Q: What are the two sequences?

A: The target is a DUF3102 domain-containing protein from Pseudomonadaceae: MTNIITAEASLATLAASINRCIREAESAARTAVELAIEAGQQLNTAKEQVPHGQWESWLSENVEAAPRTAQAYMRLAREVPLLSAEEAQRVADLPLREAMKAIATQPSAPANPRMPNMRVRKLDDRDRIKRAFGDSATKIRKVARMAEYGARIKPKDIASARRALEQALAQLAELERDHLDVDRVEERP

The starting design is a 67-residue minibinder: SSAERAELLALLRTLAERQSALLERMEREGASPELVEEFRRSVRSGWRLYRAASPAFRRANREEAAS

Q: Where does it sit?

A: Two binder helices lie against a mostly helical site, where nonpolar target residues such as Ile158, Leu165 and Leu169 are flanked by charged ones such as Arg126, Arg162 and Glu176. All structures and binding changes here are computed, not measured. Every substitution is in the binder, made on the current lead and compared with it.

Q: Is the variant with Arg18 to Asn and Ala56 to Ile predicted to bind worse?

A: Yes, far worse, with no reliable placement. Binder Arg18 forms a salt bridge with target Glu176, which short, neutral Asn cannot replace. Ala56 only grazes target Ala147 and Glu148. Either substitution could be responsible.

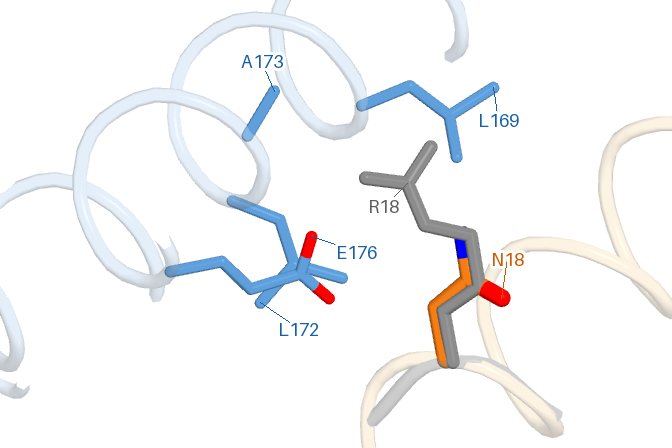
Arg18 to Asn, overlaid on the earlier pose near target Leu169 and Glu176, with the old side chain gray, the new one orange and target residues blue. These views use one predicted model apiece and draw its polar contacts as dashes; a bond that most other predictions lack is treated as absent in the text.

Q: Is Glu4 to Ile expected to enhance or reduce affinity?

A: It is expected to reduce it. Glu4, early in the first helix, rests against target Ile158. Ile might seem a natural partner, but the variant's pose is uncertain, and the contacts don't explain why.

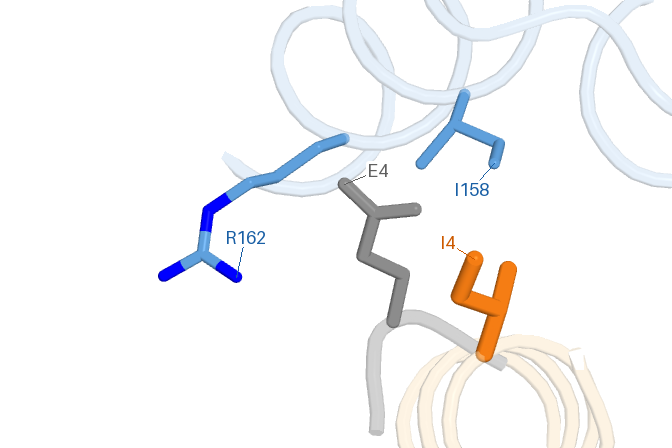
Glu4 to Ile, with target Ile158 and Arg162.

Q: Is Glu4 to Tyr a predicted gain in affinity?

A: No, predicted affinity falls. Tyr keeps the contact with target Ile158, and binder Leu49 gains one with target Ala144. Since both uncharged replacements do worse, Glu's charge may matter near target Arg162.

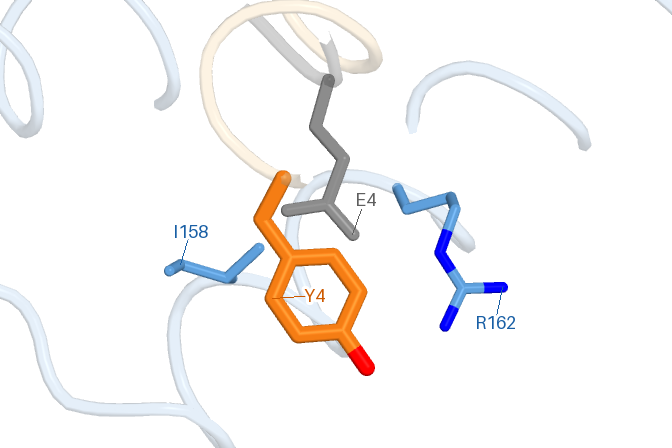
Glu4 to Tyr, with target Ile158 and Arg162.

Q: With Gln19 to Glu and Leu22 to Glu, does the modelled binder hold on as well?

A: No, far less well, and it finds no dependable pose. In the lead, Gln19 brushes target Phe133 and Leu172, while Leu22 lies against target Leu175. Two negative charges probably suit this nonpolar patch poorly, though their effects can't be separated.

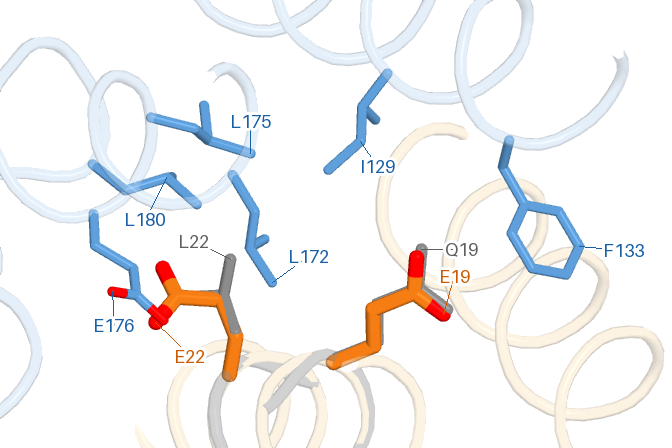
Gln19 to Glu and Leu22 to Glu, overlaid on the earlier pose near target Phe133, Leu172 and Leu175.

Q: Would you expect Glu7 to Ser to loosen the hold?

A: No, the predicted hold is about the same. The pose shifts, and a hydrogen bond to target Arg162 replaces the salt bridge, perhaps compensating for it. The lead keeps Glu7.

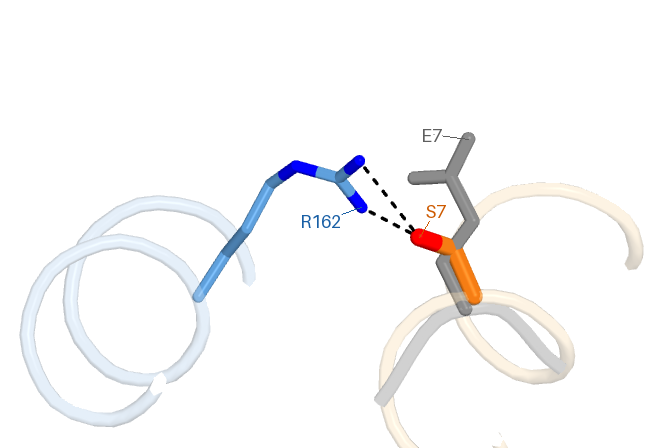
Glu7 to Ser, with target Arg162.

Q: Do Leu11 to Val and Gly30 to Leu give a tighter predicted grip?

A: Seemingly not; it loosens greatly, leaving the placement uncertain. Leu11 touches target Arg162, Leu165 and Glu166, which shorter Val may struggle to reach. Gly30 has no steady target contact, but losing its flexibility could strain the binder's loop.

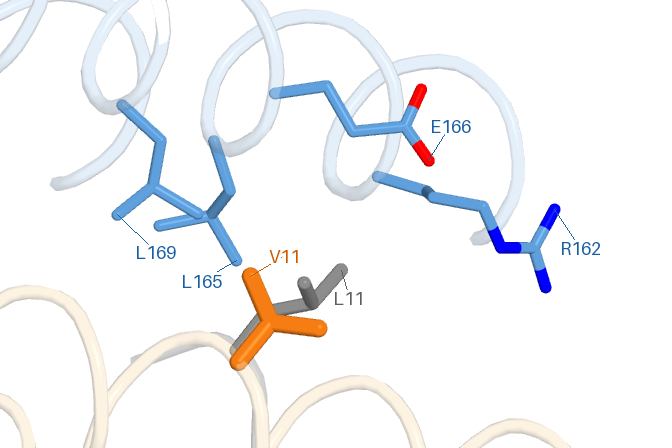
Leu11 to Val, overlaid on the earlier pose near target Arg162, Leu165 and Glu166.

Q: Is the Leu35 to Glu variant predicted to bind worse?

A: Yes, worse. Leu35, in the second helix, leans on target Arg126. Glu makes a salt bridge with it instead, and the pose shifts. An exposed ion pair may not repay the lost packing.

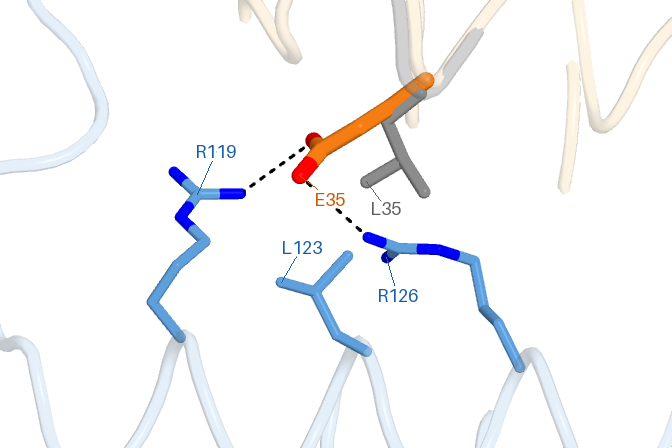
Leu35 to Glu near target Arg126, with the old binder overlaid on the new pose.

Q: Is Arg18 to Glu expected to enhance or reduce affinity?

A: It is expected to reduce it sharply, and no convincing pose emerges. The salt bridge to target Glu176 gives way to like charges that probably repel. This single substitution supports a need for positive charge here.

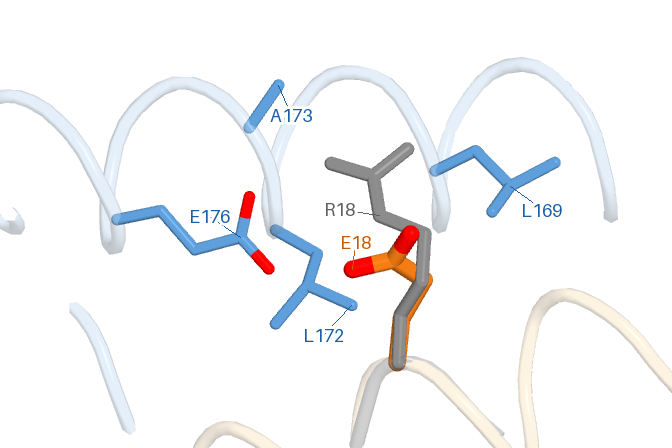
Arg18 to Glu, overlaid on the earlier pose near target Leu169 and Glu176.

Q: Is Leu15 to Asp a predicted gain in affinity?

A: No, it is a large predicted loss, without a trustworthy pose. Leu15 nestles against target Ala168 and Leu169. Burying a charge there would mean shedding water with no partner to compensate.

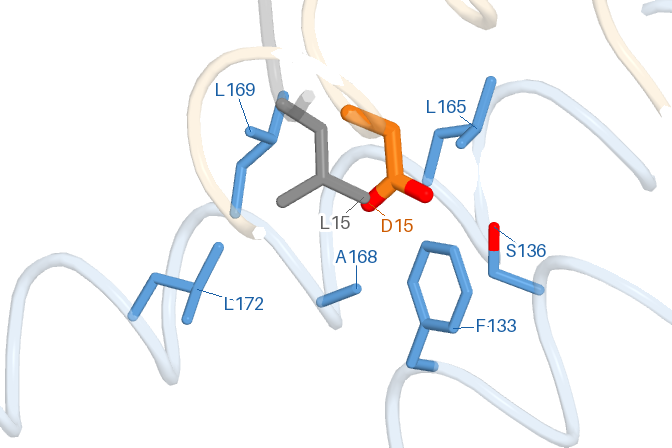
Leu15 to Asp, with target Leu165, Ala168 and Leu169.

Q: Does the Leu8 to Gln variant hold on as well in the predictions?

A: No, far less well, and its position is unresolved. Leu8 sits among target Val143, Ile158, Ala161 and Arg162. Gln is similar in size, but its polar amide likely fits this largely nonpolar pocket badly.

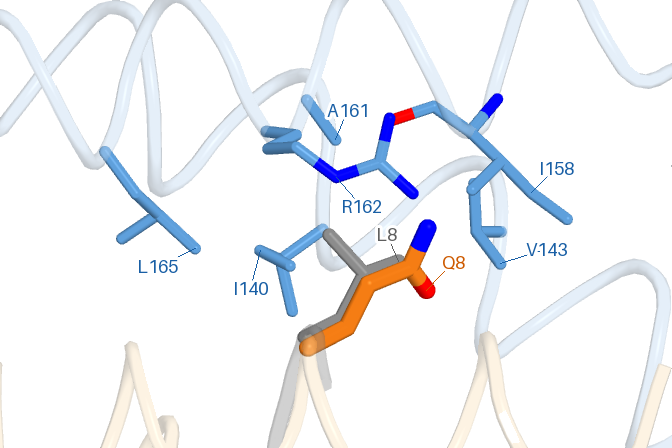
Leu8 to Gln, overlaid on the earlier pose near target Val143, Ile158, Ala161 and Arg162.

Q: Would you expect Arg5 to Phe to loosen the hold?

A: No, it is predicted to tighten it. Arg5 hardly reaches target Ile153, whereas Phe settles against both Ile153 and Ile158, plausibly extending the hydrophobic interface. As the pose shifts, binder Phe57 meets target Ile140, binder Arg59 pairs with target Glu148, and binder Leu11 leaves target Arg162. This becomes the current lead.

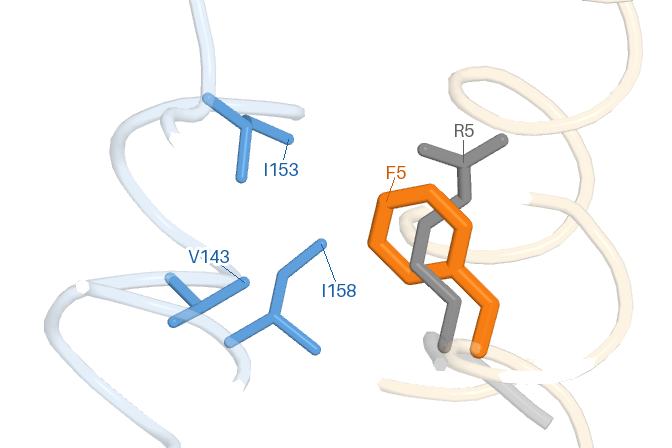
Arg5 to Phe near target Ile153 and Ile158, with the old binder overlaid on the new pose.

Q: Does the Leu22 to His variant grip more tightly in the model?

A: Seemingly yes. Leu touches target Leu175 and Glu176, while His lies against Leu172 and Leu175, where its ring may pack while remaining partly exposed. The pose shifts too: binder Glu38 gains a salt bridge with target Lys130, binder Ser42 meets target Phe133, and binder Phe39 leaves target Ile129. His22 joins Phe5 in the lead.

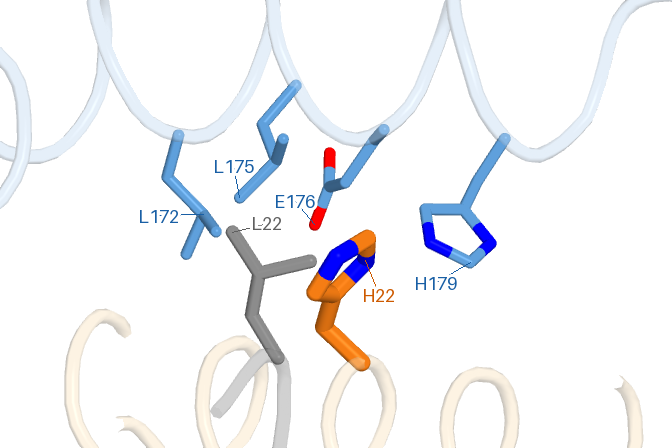
Leu22 to His, with target Leu172, Leu175 and Glu176.

Q: Is the variant with Glu4 to Asp and Leu8 to Glu predicted to bind worse?

A: Yes, far worse, and in a different pose. Asp4 touches target Pro155 instead of Ile158. Glu8 forms a salt bridge with target Arg162 and still meets Ile158, but trades Ala161 for Ala159. This fits a nonpolar preference at position 8, though Asp4 may contribute.

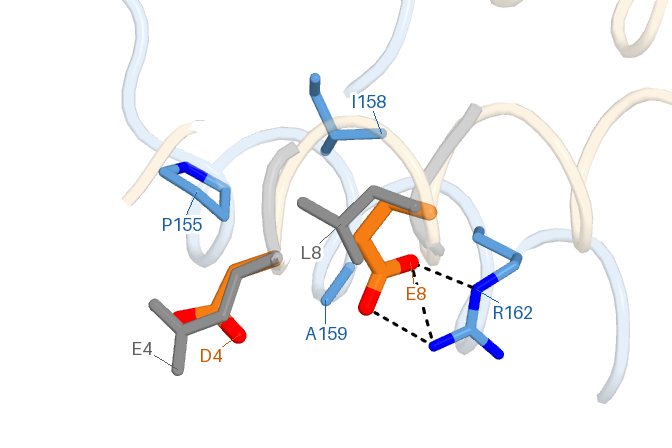
Glu4 to Asp and Leu8 to Glu near target Pro155, Ile158 and Arg162, with the old binder overlaid on the new pose.

Q: Are Leu35 to Trp and Ser42 to Lys expected to enhance or reduce affinity?

A: They are expected to enhance it. Leu35 by now has no steady contact, while Trp reaches target Arg126, Lys130 and Asp181, hydrogen bonding to the last. Its broad ring suits the long Arg and Lys side chains. Lys42, like Ser, touches target Phe133. Binder Arg25 also gains target His179, and binder Leu49 gains target Arg141. Neither substitution is tested alone, and both enter the lead.

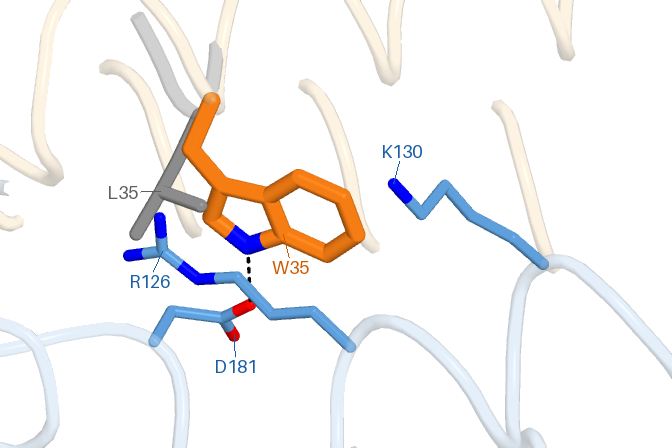
Leu35 to Trp near target Arg126, Lys130 and Asp181, with the old binder overlaid on the new pose.

Q: Do Leu8 to Ile and Leu11 to Gln bring a predicted gain in affinity?

A: No, predicted affinity drops. Ile8 keeps target Arg162 but loses Ile158 and Ala161, while Gln11 still touches target Leu165. Binder Glu4 gains a salt bridge to target Arg162, and binder Arg59 loses its bridge to target Glu148. Leucine's shape may matter at position 8, but polar Gln11 could also be costly.

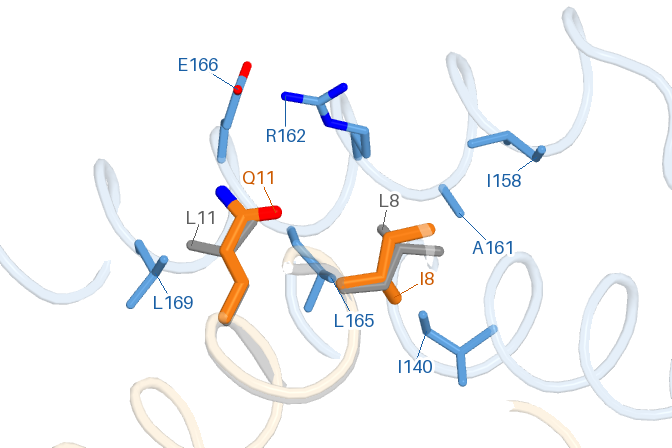
Leu8 to Ile and Leu11 to Gln, with target Ile158, Ala161, Arg162 and Leu165.

Q: With Leu15 to Phe and Trp35 to Ala, does the modelled binder hold on as well?

A: No, far less well, with no credible placement. Phe may crowd target Ala168 and Leu169, where Leu15 fits, and Ala cannot reproduce Trp35's packing or its hydrogen bond to target Asp181. Either could account for the loss.

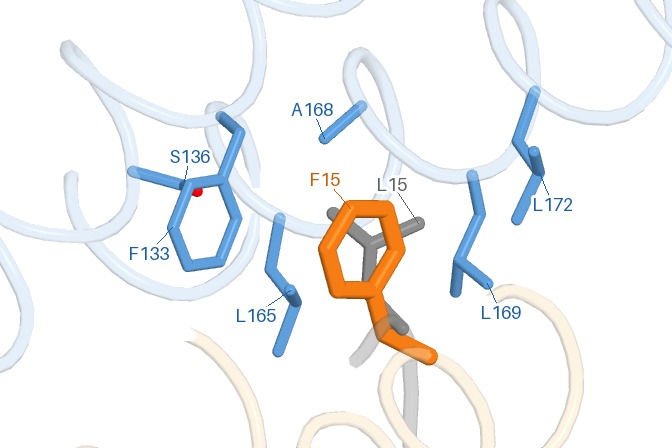
Leu15 to Phe, with target Leu165, Ala168 and Leu169.

Q: Which design is best overall?

A: The one carrying Phe5, His22, Trp35 and Lys42. It is predicted to bind far better than the start, with a confidently modelled interface: SSAEFAELLALLRTLAERQSAHLERMEREGASPEWVEEFRRKVRSGWRLYRAASPAFRRANREEAAS

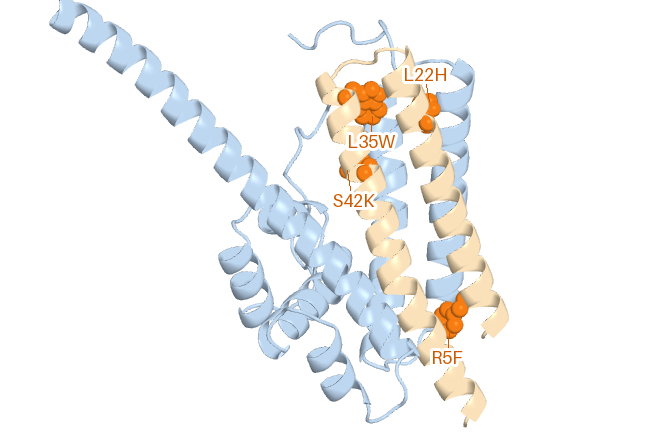
The final complex, with the target pale blue, the binder pale orange and side chains that differ from the start as orange spheres.

Q: What does this target want from a binder?

A: The predictions favor a nonpolar stripe on the first helix: Phe5 against target Ile153 and Ile158, Leu8 by target Ile158 and Ala161, and Leu15 on target Ala168 and Leu169. Leu11, on target Leu165, seems worth keeping, though it is only changed in pairs. They also favor Arg18 opposite target Glu176, His22 against target Leu172 and Leu175, and Glu at position 4, while position 7 tolerates Ser.

On the second helix, they favor Trp35 by target Arg126, Lys130 and Asp181, together with Lys42 on target Phe133. Binder Leu49 and Phe57 supply further packing, though neither is varied.

They argue against polar or charged side chains at positions 8 and 15, negative charge at 18, and giving up packing just to gain a salt bridge.